# Side-chain changes in a minibinder against an anti-sigma factor antagonist

The target is an anti-sigma factor antagonist from Tissierellia.

Target sequence: MFNIDFQENGELVVSLSGDLDINTVKQFQDEVLKNYSQVDKDFVFDLKDLDYIDSTGLGAIITVYKEVNDKGYKLRVINAKKNVRKLFFITELDSLFEIGE

Starting binder: QRRRRLSREERVRVFEEFFERGGDRDRERFSRFFSDFDEEVRELYEDDDDDDDDGREERLREIDRTLDSILIAIARLLAAQ

In silico complex, binder last:
């Protein structure tokens, strides 16, 4: 089951769990818009509990990045599991935003 | 086209433009282009023996090749508009 949680502490920390794919991407987009309709701080995606991401999910992350970057803020990803982390590097998204530990 | 490899910058830009322009319908249409990529991604996640680094590396190379082919096709589609 896909879940998303928001916590603010100087940055907006968005914790994702489950699968981010074609079946869940609409929920992801709706929840981000509902909870953060105006970008006014840096974003962090905490992927420690994200089990699966595919092309649809990666695209959704890129869309959020573009909004955050267009407003002059930074986006970074932390705690991605091994295979998820590899997909960020294969797609070369590490050239757009930081892929941390 | 014989060339199978976009530059690093080209791959990222095509990926950005593909998803920036799409609404739900456009994204669903383009997700059929990514069906082979998504299938190979699911295979990467399948539980195989954990000590086969050569097998994992080969699956990652296959994913990379599939992605490059998809992005070239998308770039041609975007240029035709």
């Amino acid at each position: 089951m896909f879940n998303i949680d928001f916590q603010e502490n100087g940055e907006l920390v968005v914790s994702l769990s489950g699968d981010l794919d074609i079946n869940t991407v609409k929920q992801f987009q709706d929840e981000v818009l509902k909870n953060y309709s105006q970008v006014d701080k840096d974003f962090v995606f905490d992927l420690k509990d994200l089990d699966y991401i595919d092309s649809t999910g990666l695209g959704a992350i890129i869309t959020v990045y573009k909004e955050v970057n267009d407003k002059g803020y930074k986006l970074r990803v932390i705690n991605a599991k091994k295979n998820v982390r590899k997909l960020f590097f294969i797609t070369e998204l590490d050239s757009l935003f930081e892929i941390g530990e | 086209q014989r060339r199978r490899r976009l530059s690093r910058e080209e791959r990222v830009r095509v990926f950005e433009e593909f998803f920036e322009r799409g609404g739900d319908r456009d994204r669903e249409r383009f997700s059929r282009f990514f069906s082979d990529f998504d299938e190979e991604v699911r295979e990467l996640y399948e539980d195989d023996d954990d000590d086969d680094d050569d097998g994992r590396e080969e699956r990652l190379r296959e994913i990379d090749r599939t992605l490059d082919s998809i992005l070239i096709a998308i770039a041609r589609l975007l240029a035709a508009q």

Every structure and binding outcome here is a prediction from a modeled interface, and none was measured.

Candidate 1. Carrying Y45→F, the complex appeared more stable in the model than the starting design, the first baseline. In the binder's second helix, Y45 had rested against target Y52, N83, V84 and L87 and hydrogen-bonded to the backbone of target I53. Phenylalanine gave up that bond, kept the packing and added target D51, while binder V41 reached target D54 and binder L44 reached target L87. The ring seemed to matter more than the hydroxyl, perhaps because a plain aromatic settled more easily beside valine and leucine. F45 was carried forward.

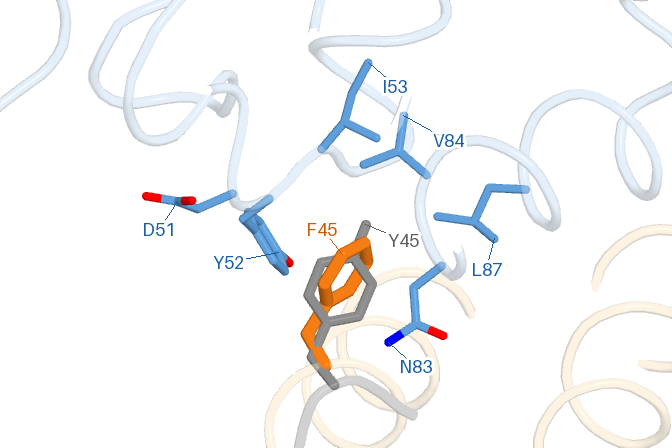
Y45→F beside target Y52, N83, V84 and L87, with the old side chain gray, the new one orange and target residues blue. The close-ups each come from a single predicted structure, whose polar contacts are dashed; the text counts only contacts that most of the models share.

Candidate 2. For R11→I, F37→V and L44→N, the computed call was that binding fell sharply, and the binder could not be placed reliably. In the first helix, R11 had formed a salt bridge with target E92 and a hydrogen bond to the backbone of target I90. In the second, F37 had touched target S55 and L58, and L44 had touched target N83 and L87. The changes removed a charge, shrank a ring to a small branch and made a nonpolar contact polar. Any of these could have hurt, and the baseline stood.

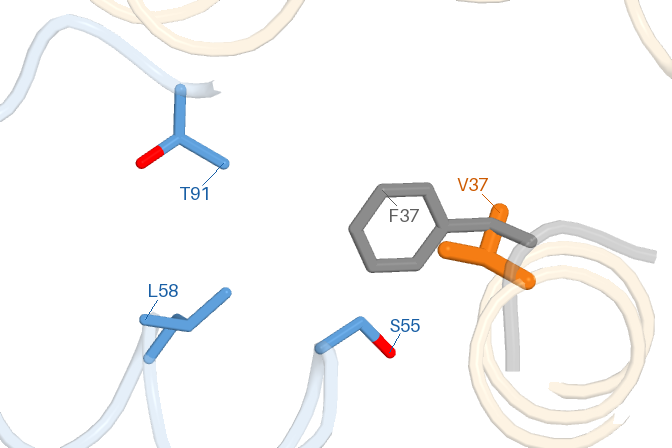
F37→V near target S55, L58 and T91, with the variant laid onto the earlier design's pose.

Candidate 3. Introducing F34→R, L44→F and F45→Y greatly lowered the predicted affinity, again leaving no trustworthy pose. All lay in the second helix, where F34 had met target S55, L44 had met target N83 and L87, and F45 had filled the patch around target Y52 and V84. The starting design had docked with tyrosine at 45, so that reversal alone seemed an unlikely cause. A charge at 34 or extra bulk at 44 may have contributed. None was kept.

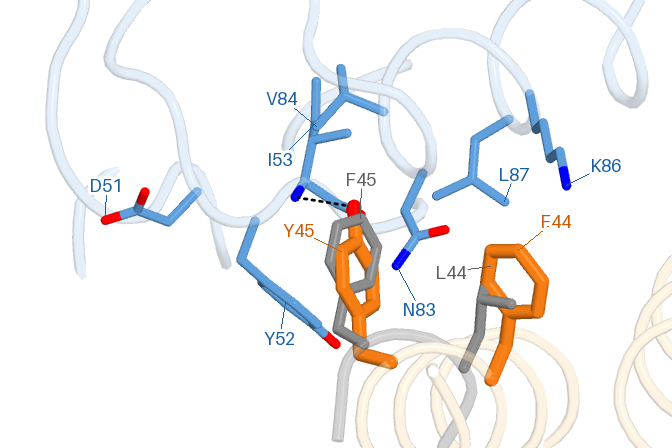
F45→Y and L44→F near target Y52, N83, V84, K86 and L87.

Candidate 4. As for E16→R and E20→L, the binder ended up binding better in the prediction. Both glutamates, in the first helix, had formed salt bridges with target K66, and E16 had also touched target I62. Afterwards R16 lay against target L96 and L20 against target I62 and K66, while binder R27 gained a hydrogen bond to target Q29. Exposed salt bridges often contribute little because water competes for the charges, so covering nonpolar surface was plausibly the better trade. The pair entered the baseline together, with their separate shares unknown.

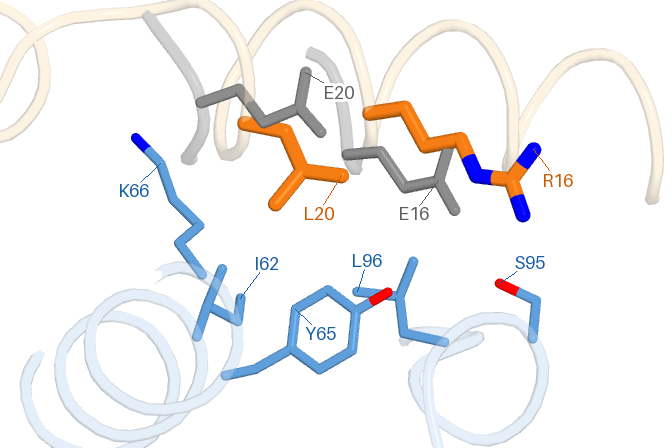
E20→L and E16→R near target I62, Y65, K66 and L96, with the old binder laid onto the new pose.

Candidate 5. The binder bearing L67→F was predicted to engage the target more tightly than the baseline did. This third-helix position touched target I90 and T91 both before and after. Nearby, binder I63 gained contact with target I90, although binder R42 lost target Y52. The broader ring probably covered the isoleucine and the threonine methyl group more fully than leucine had. F67 was retained.

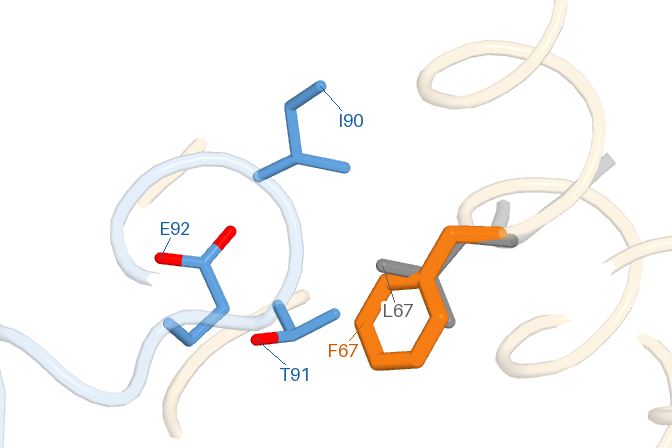
L67→F beside target I90, T91 and E92.

Candidate 6. Carrying L44→F, the modeled complex appeared less stable than the baseline. Leucine had touched target N83, and phenylalanine reached target K86 as well. Binder R42 also recovered target Y52. However, binder F45 lost target L87, and binder I63 lost both target L87 and I90. The ring may have been too bulky for this polar edge, disturbing more valuable packing next to it. L44 stayed.

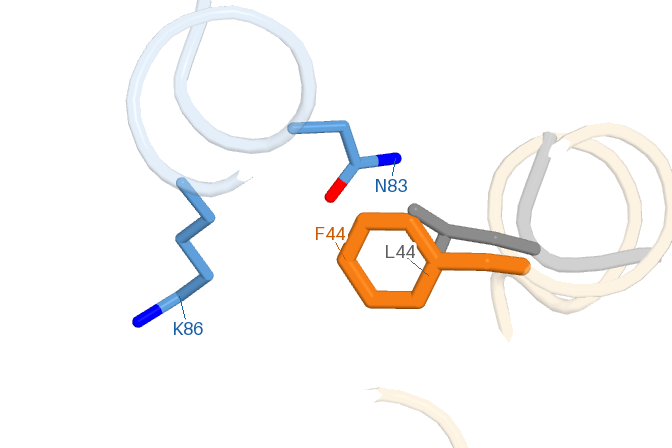
L44→F beside target N83 and K86.

Candidate 7. For F19→W, I63→V and L71→A, the call was that predicted binding went down. In the first helix, F19 had touched target I62 and hydrogen-bonded through its backbone to target K66. Tryptophan lay against target G59 and I62 without that bond. In the third helix, the shorter V63 kept target I90 but lost L87, and position 71 made no lasting target contact in either form. Binder F15 also lost target I62, and binder F37 lost target L58. Thinner nonpolar packing may explain the decline, but no single change could be blamed. The set was dropped.

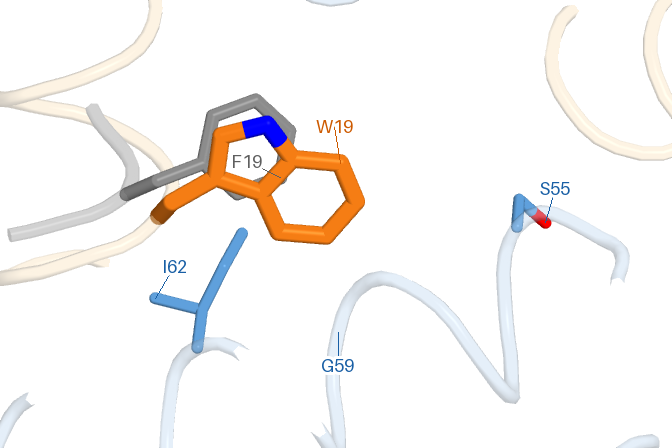
F19→W near target S55, G59 and I62.

Candidate 8. Introducing L20→D lowered the binder's computed affinity. In the current baseline model, L20 lay against target Y65, K66 and L96, whereas aspartate held no stable contact, even with the oppositely charged lysine. New contacts from binder V12, F15 and R16 to target L96, L58 and I62, respectively, did not compensate. Together with the earlier replacement of glutamate, this suggested that position 20 was better served by a nonpolar side chain than by an acid. Leucine remained.

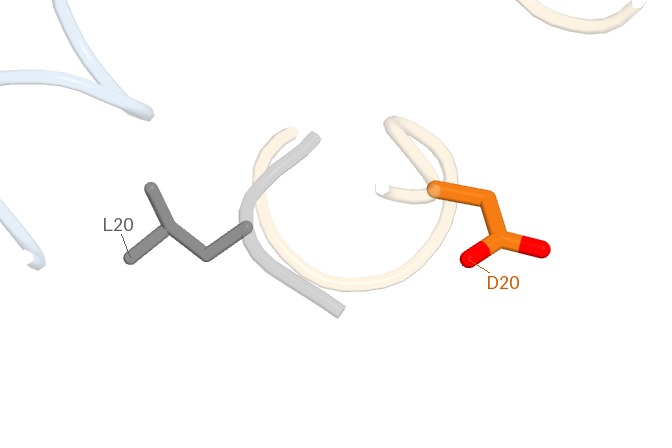
L20→D, with the old binder laid onto the new pose and no target residue close enough to be drawn.

Candidate 9. As for F19→W, D54→P and D64→S, the binder was predicted to bind better. Where F19 had touched target I62 and made its backbone bond to target K66, W19 spread across target T56, G59, A60 and I62. It also hydrogen-bonded to target T63 and the backbone of G59. Glycine and alanine leave a shallow place on a helix, which can suit a broad, flat ring. In the binder's third helix, position 54 had no persistent target contact before or after, and S64 only grazed target I90, which D64 had packed against. Binder V12, F15 and R16 gained target L96, L58 and I62, respectively, while R16 lost target L96 and binder I63 lost target L87.

Tryptophan had also appeared in candidate 7, without these hydrogen bonds, so its value may have depended on the accompanying changes. Proline can stabilize the start of a helix, and serine removed a charge beside a nonpolar target residue. All three changes joined the baseline, with credit going to the combination.

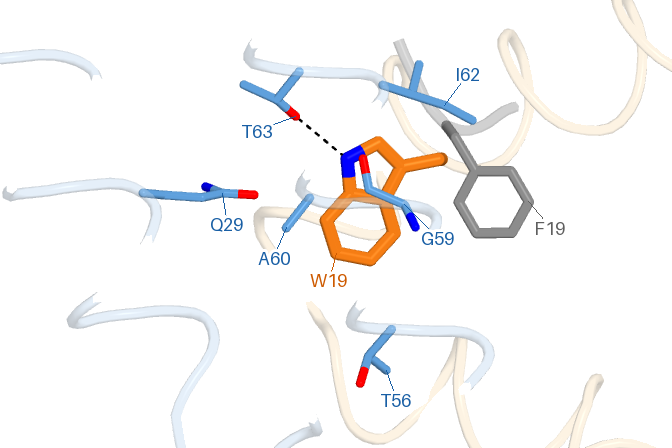
F19→W near target T56, G59, A60, I62 and T63, with the old binder laid onto the new pose.

Candidate 10. The binder bearing F34→L engaged the target far less tightly in the model than the baseline did. F34 had packed against target S55, which leucine scarcely reached. Binder V12, F15 and R16 lost the contacts they had just gained, although binder V41 picked up target D54 and binder I63 regained target L87. So large an effect from one change suggested that the ring both covered the small serine and helped position the first helix. F34 was kept.

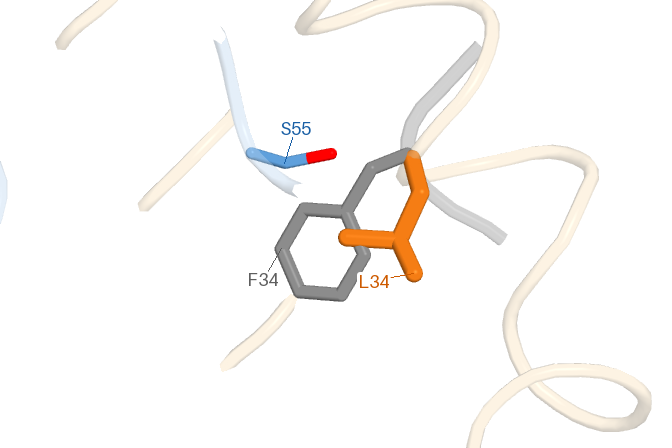
F34→L beside target S55.

Candidate 11. Carrying R11→V, D24→E and F67→Y, the predicted complex appeared much less stable than the baseline. V11 lost the arginine's packing and salt bridge with target E92, and binder R8 and V12 came away from that glutamate too. In a binder loop, D24 had only brushed target Q29 and T63, and E24 made no regular contact. Y67 touched target T91 as F67 had, and binder W19 gained target V25. The loss of the grip on target E92 was the likeliest explanation, though it was not isolated. The baseline held.

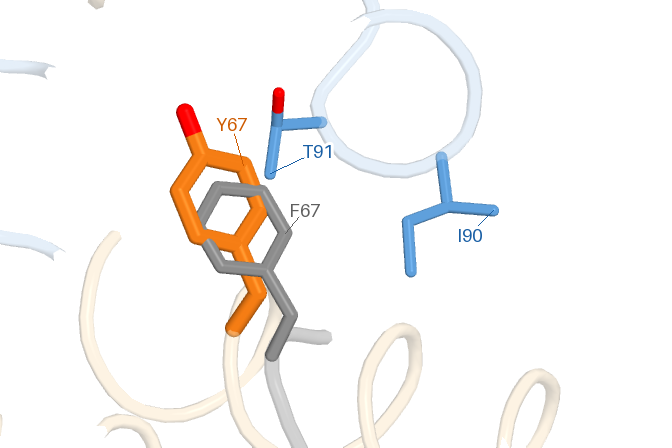
F67→Y beside target I90 and T91.

Candidate 12. For V12→G and L44→F, the call was a steep drop in predicted binding. V12 had sat against target E92 and L96, while glycine barely reached target T91 and E92. Position 44 touched target N83 with either side chain. Binder F15 lost target L93, and binder R27 lost target K26. Glycine both removes packing and tends to weaken a helix, so it may have added to the penalty already seen with F44. Neither change was adopted.

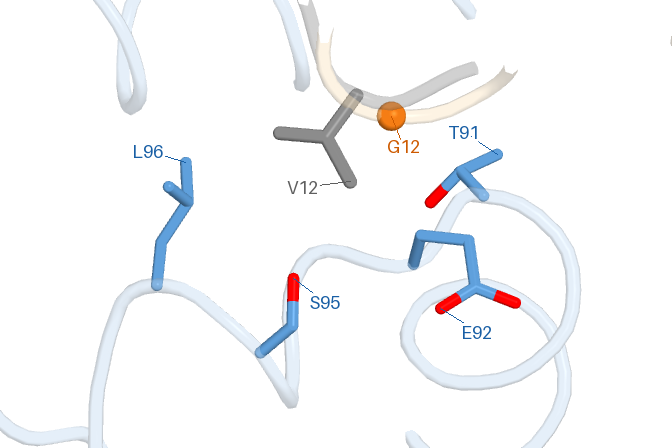
V12→G near target T91, E92, S95 and L96.

Candidate 13. Introducing F34→L and I63→V greatly reduced the expected affinity. Leucine again fell almost out of reach of target S55, while V63 retained the isoleucine's contact with target I90. Binder R8 and V12 lost target E92, and gains from binder D38 to target S55 and binder V41 to target D54 did not make up for it. F34→L had caused a large decline alone, so this result said little about valine at 63. Both were discarded.

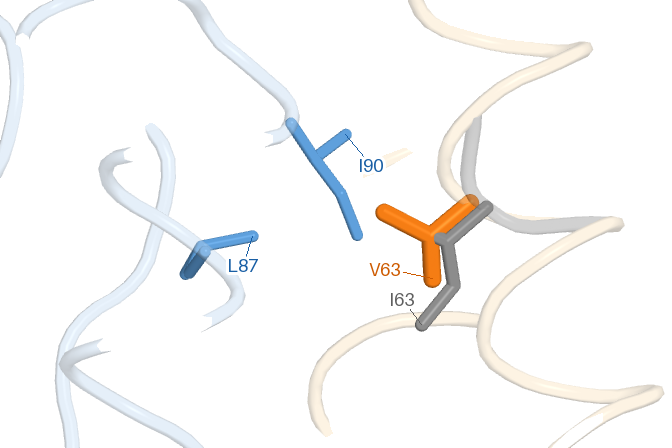
I63→V near target L87 and I90.

Candidate 14. As for E9→A, the binder was predicted to bind about as well as before. Neither side chain at this first-helix position made a sustained target contact. Alanine suits helices, and removing a charge that had no partner on the target apparently mattered little. The baseline kept E9.

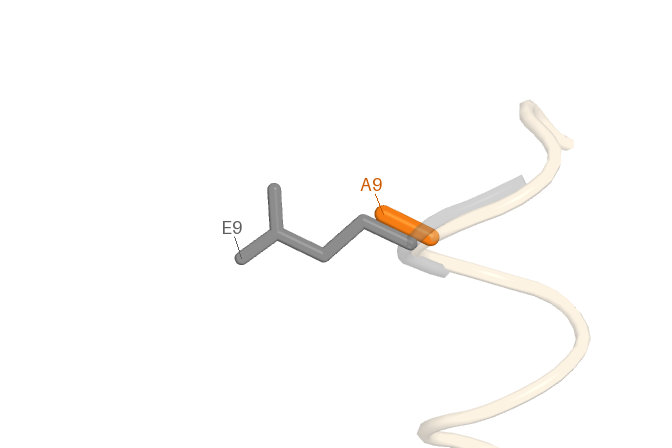
E9→A, with no target residue close enough to be drawn.

Candidate 15. The binder bearing L44→F, now tested alone on the newer baseline, was computed to engage the target less tightly. Both side chains touched target N83. Binder D49 gained a salt bridge with target K82, and binder R56 moved off that like-charged lysine. These shifts looked helpful, so the contacts did not explain the decline. The result nevertheless agreed with candidate 6, and leucine stayed.

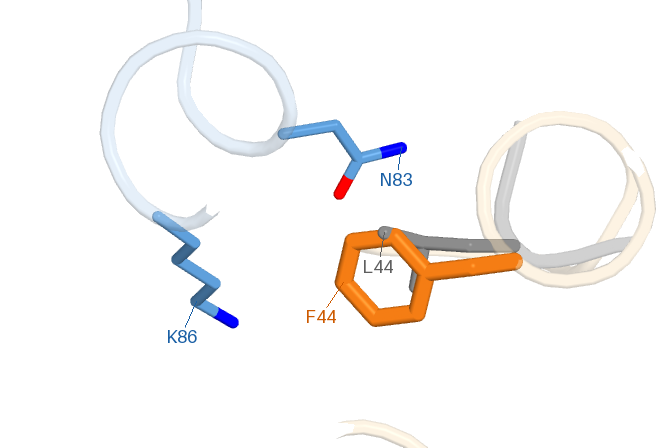
L44→F near target N83 and K86.

Candidate 16. Carrying S35→R, the complex appeared less stable in the prediction than the baseline. Neither residue at this second-helix position consistently touched the target. Yet binder F15 lost target L58, binder R16 lost target I62, and binder W19 lost its hydrogen bond to target G59, while binder V41 and I63 gained target D54 and L87. The effect was presumably indirect, perhaps a shift in how the binder's helices sat together. S35 was retained.

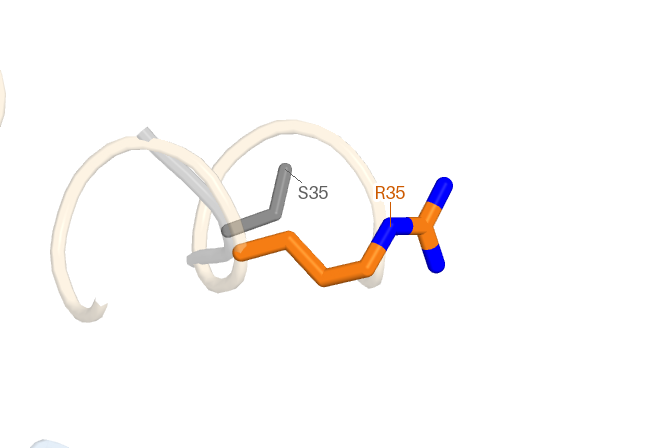
S35→R, with no target residue close enough to be drawn.

Candidate 17. For W19→F, D24→P and R65→E, the modeled call was that binding went down. Phenylalanine kept only target I62, giving up the tryptophan's hydrogen bonds and its coverage of target T56, G59 and A60. P24 lost the loop's faint contact with target Q29 and T63, and third-helix position 65 stayed clear of the target. Other contacts shifted, with binder F15 trading target L58 for L96. The result fitted a useful role for tryptophan in this background, although the other changes could have contributed. The set was not kept.

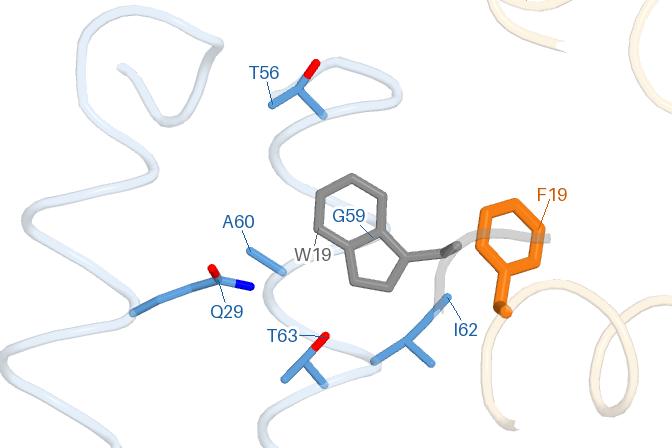
W19→F near target T56, G59, A60, I62 and T63.

The best design overall was candidate 9, which carried E16→R, F19→W, E20→L, Y45→F, D54→P, D64→S and L67→F. It was predicted to bind far better than the starting design, with a confidently modeled interface.

Final binder: QRRRRLSREERVRVFREFWLRGGDRDRERFSRFFSDFDEEVRELFEDDDDDDDPGREERLREISRTFDSILIAIARLLAAQ

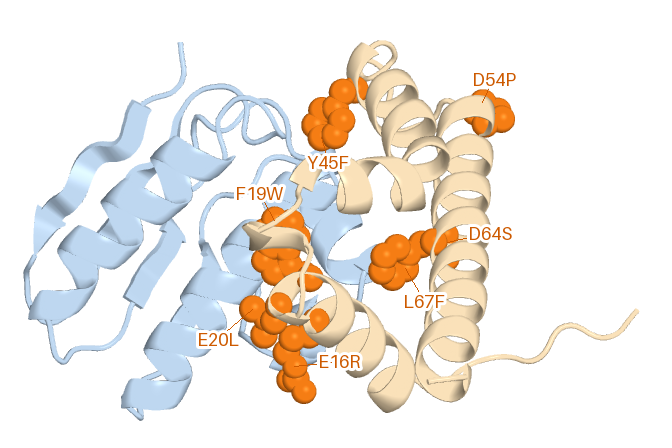
The whole final complex, with the target pale blue, the binder pale orange and the side chains that differ from the start shown as orange spheres.

For this target, the predictions favored aromatic and nonpolar packing supported by a few polar contacts. Single changes gave the clearest support to phenylalanine at binder 34 over target S55, at 45 against target Y52, V84 and L87, and at 67 by target T91. They also favored leucine at binder 20, beside target I62 and K66, and at 44, beside target N83. Evidence from combined changes pointed to tryptophan at binder 19 across target G59 and A60, arginine at 11 paired with target E92, and valine at 12 against target L96. Binder R8, F15, R16, F37, D38 and I63 also formed part of the final interface, but none was changed alone.

The predictions argued against shrinking the ring at binder 34, placing an acid at 20, enlarging 44 to phenylalanine or putting arginine at 35. Less certainly, they also disfavored glycine at binder 12 and losing the positive charge at 11.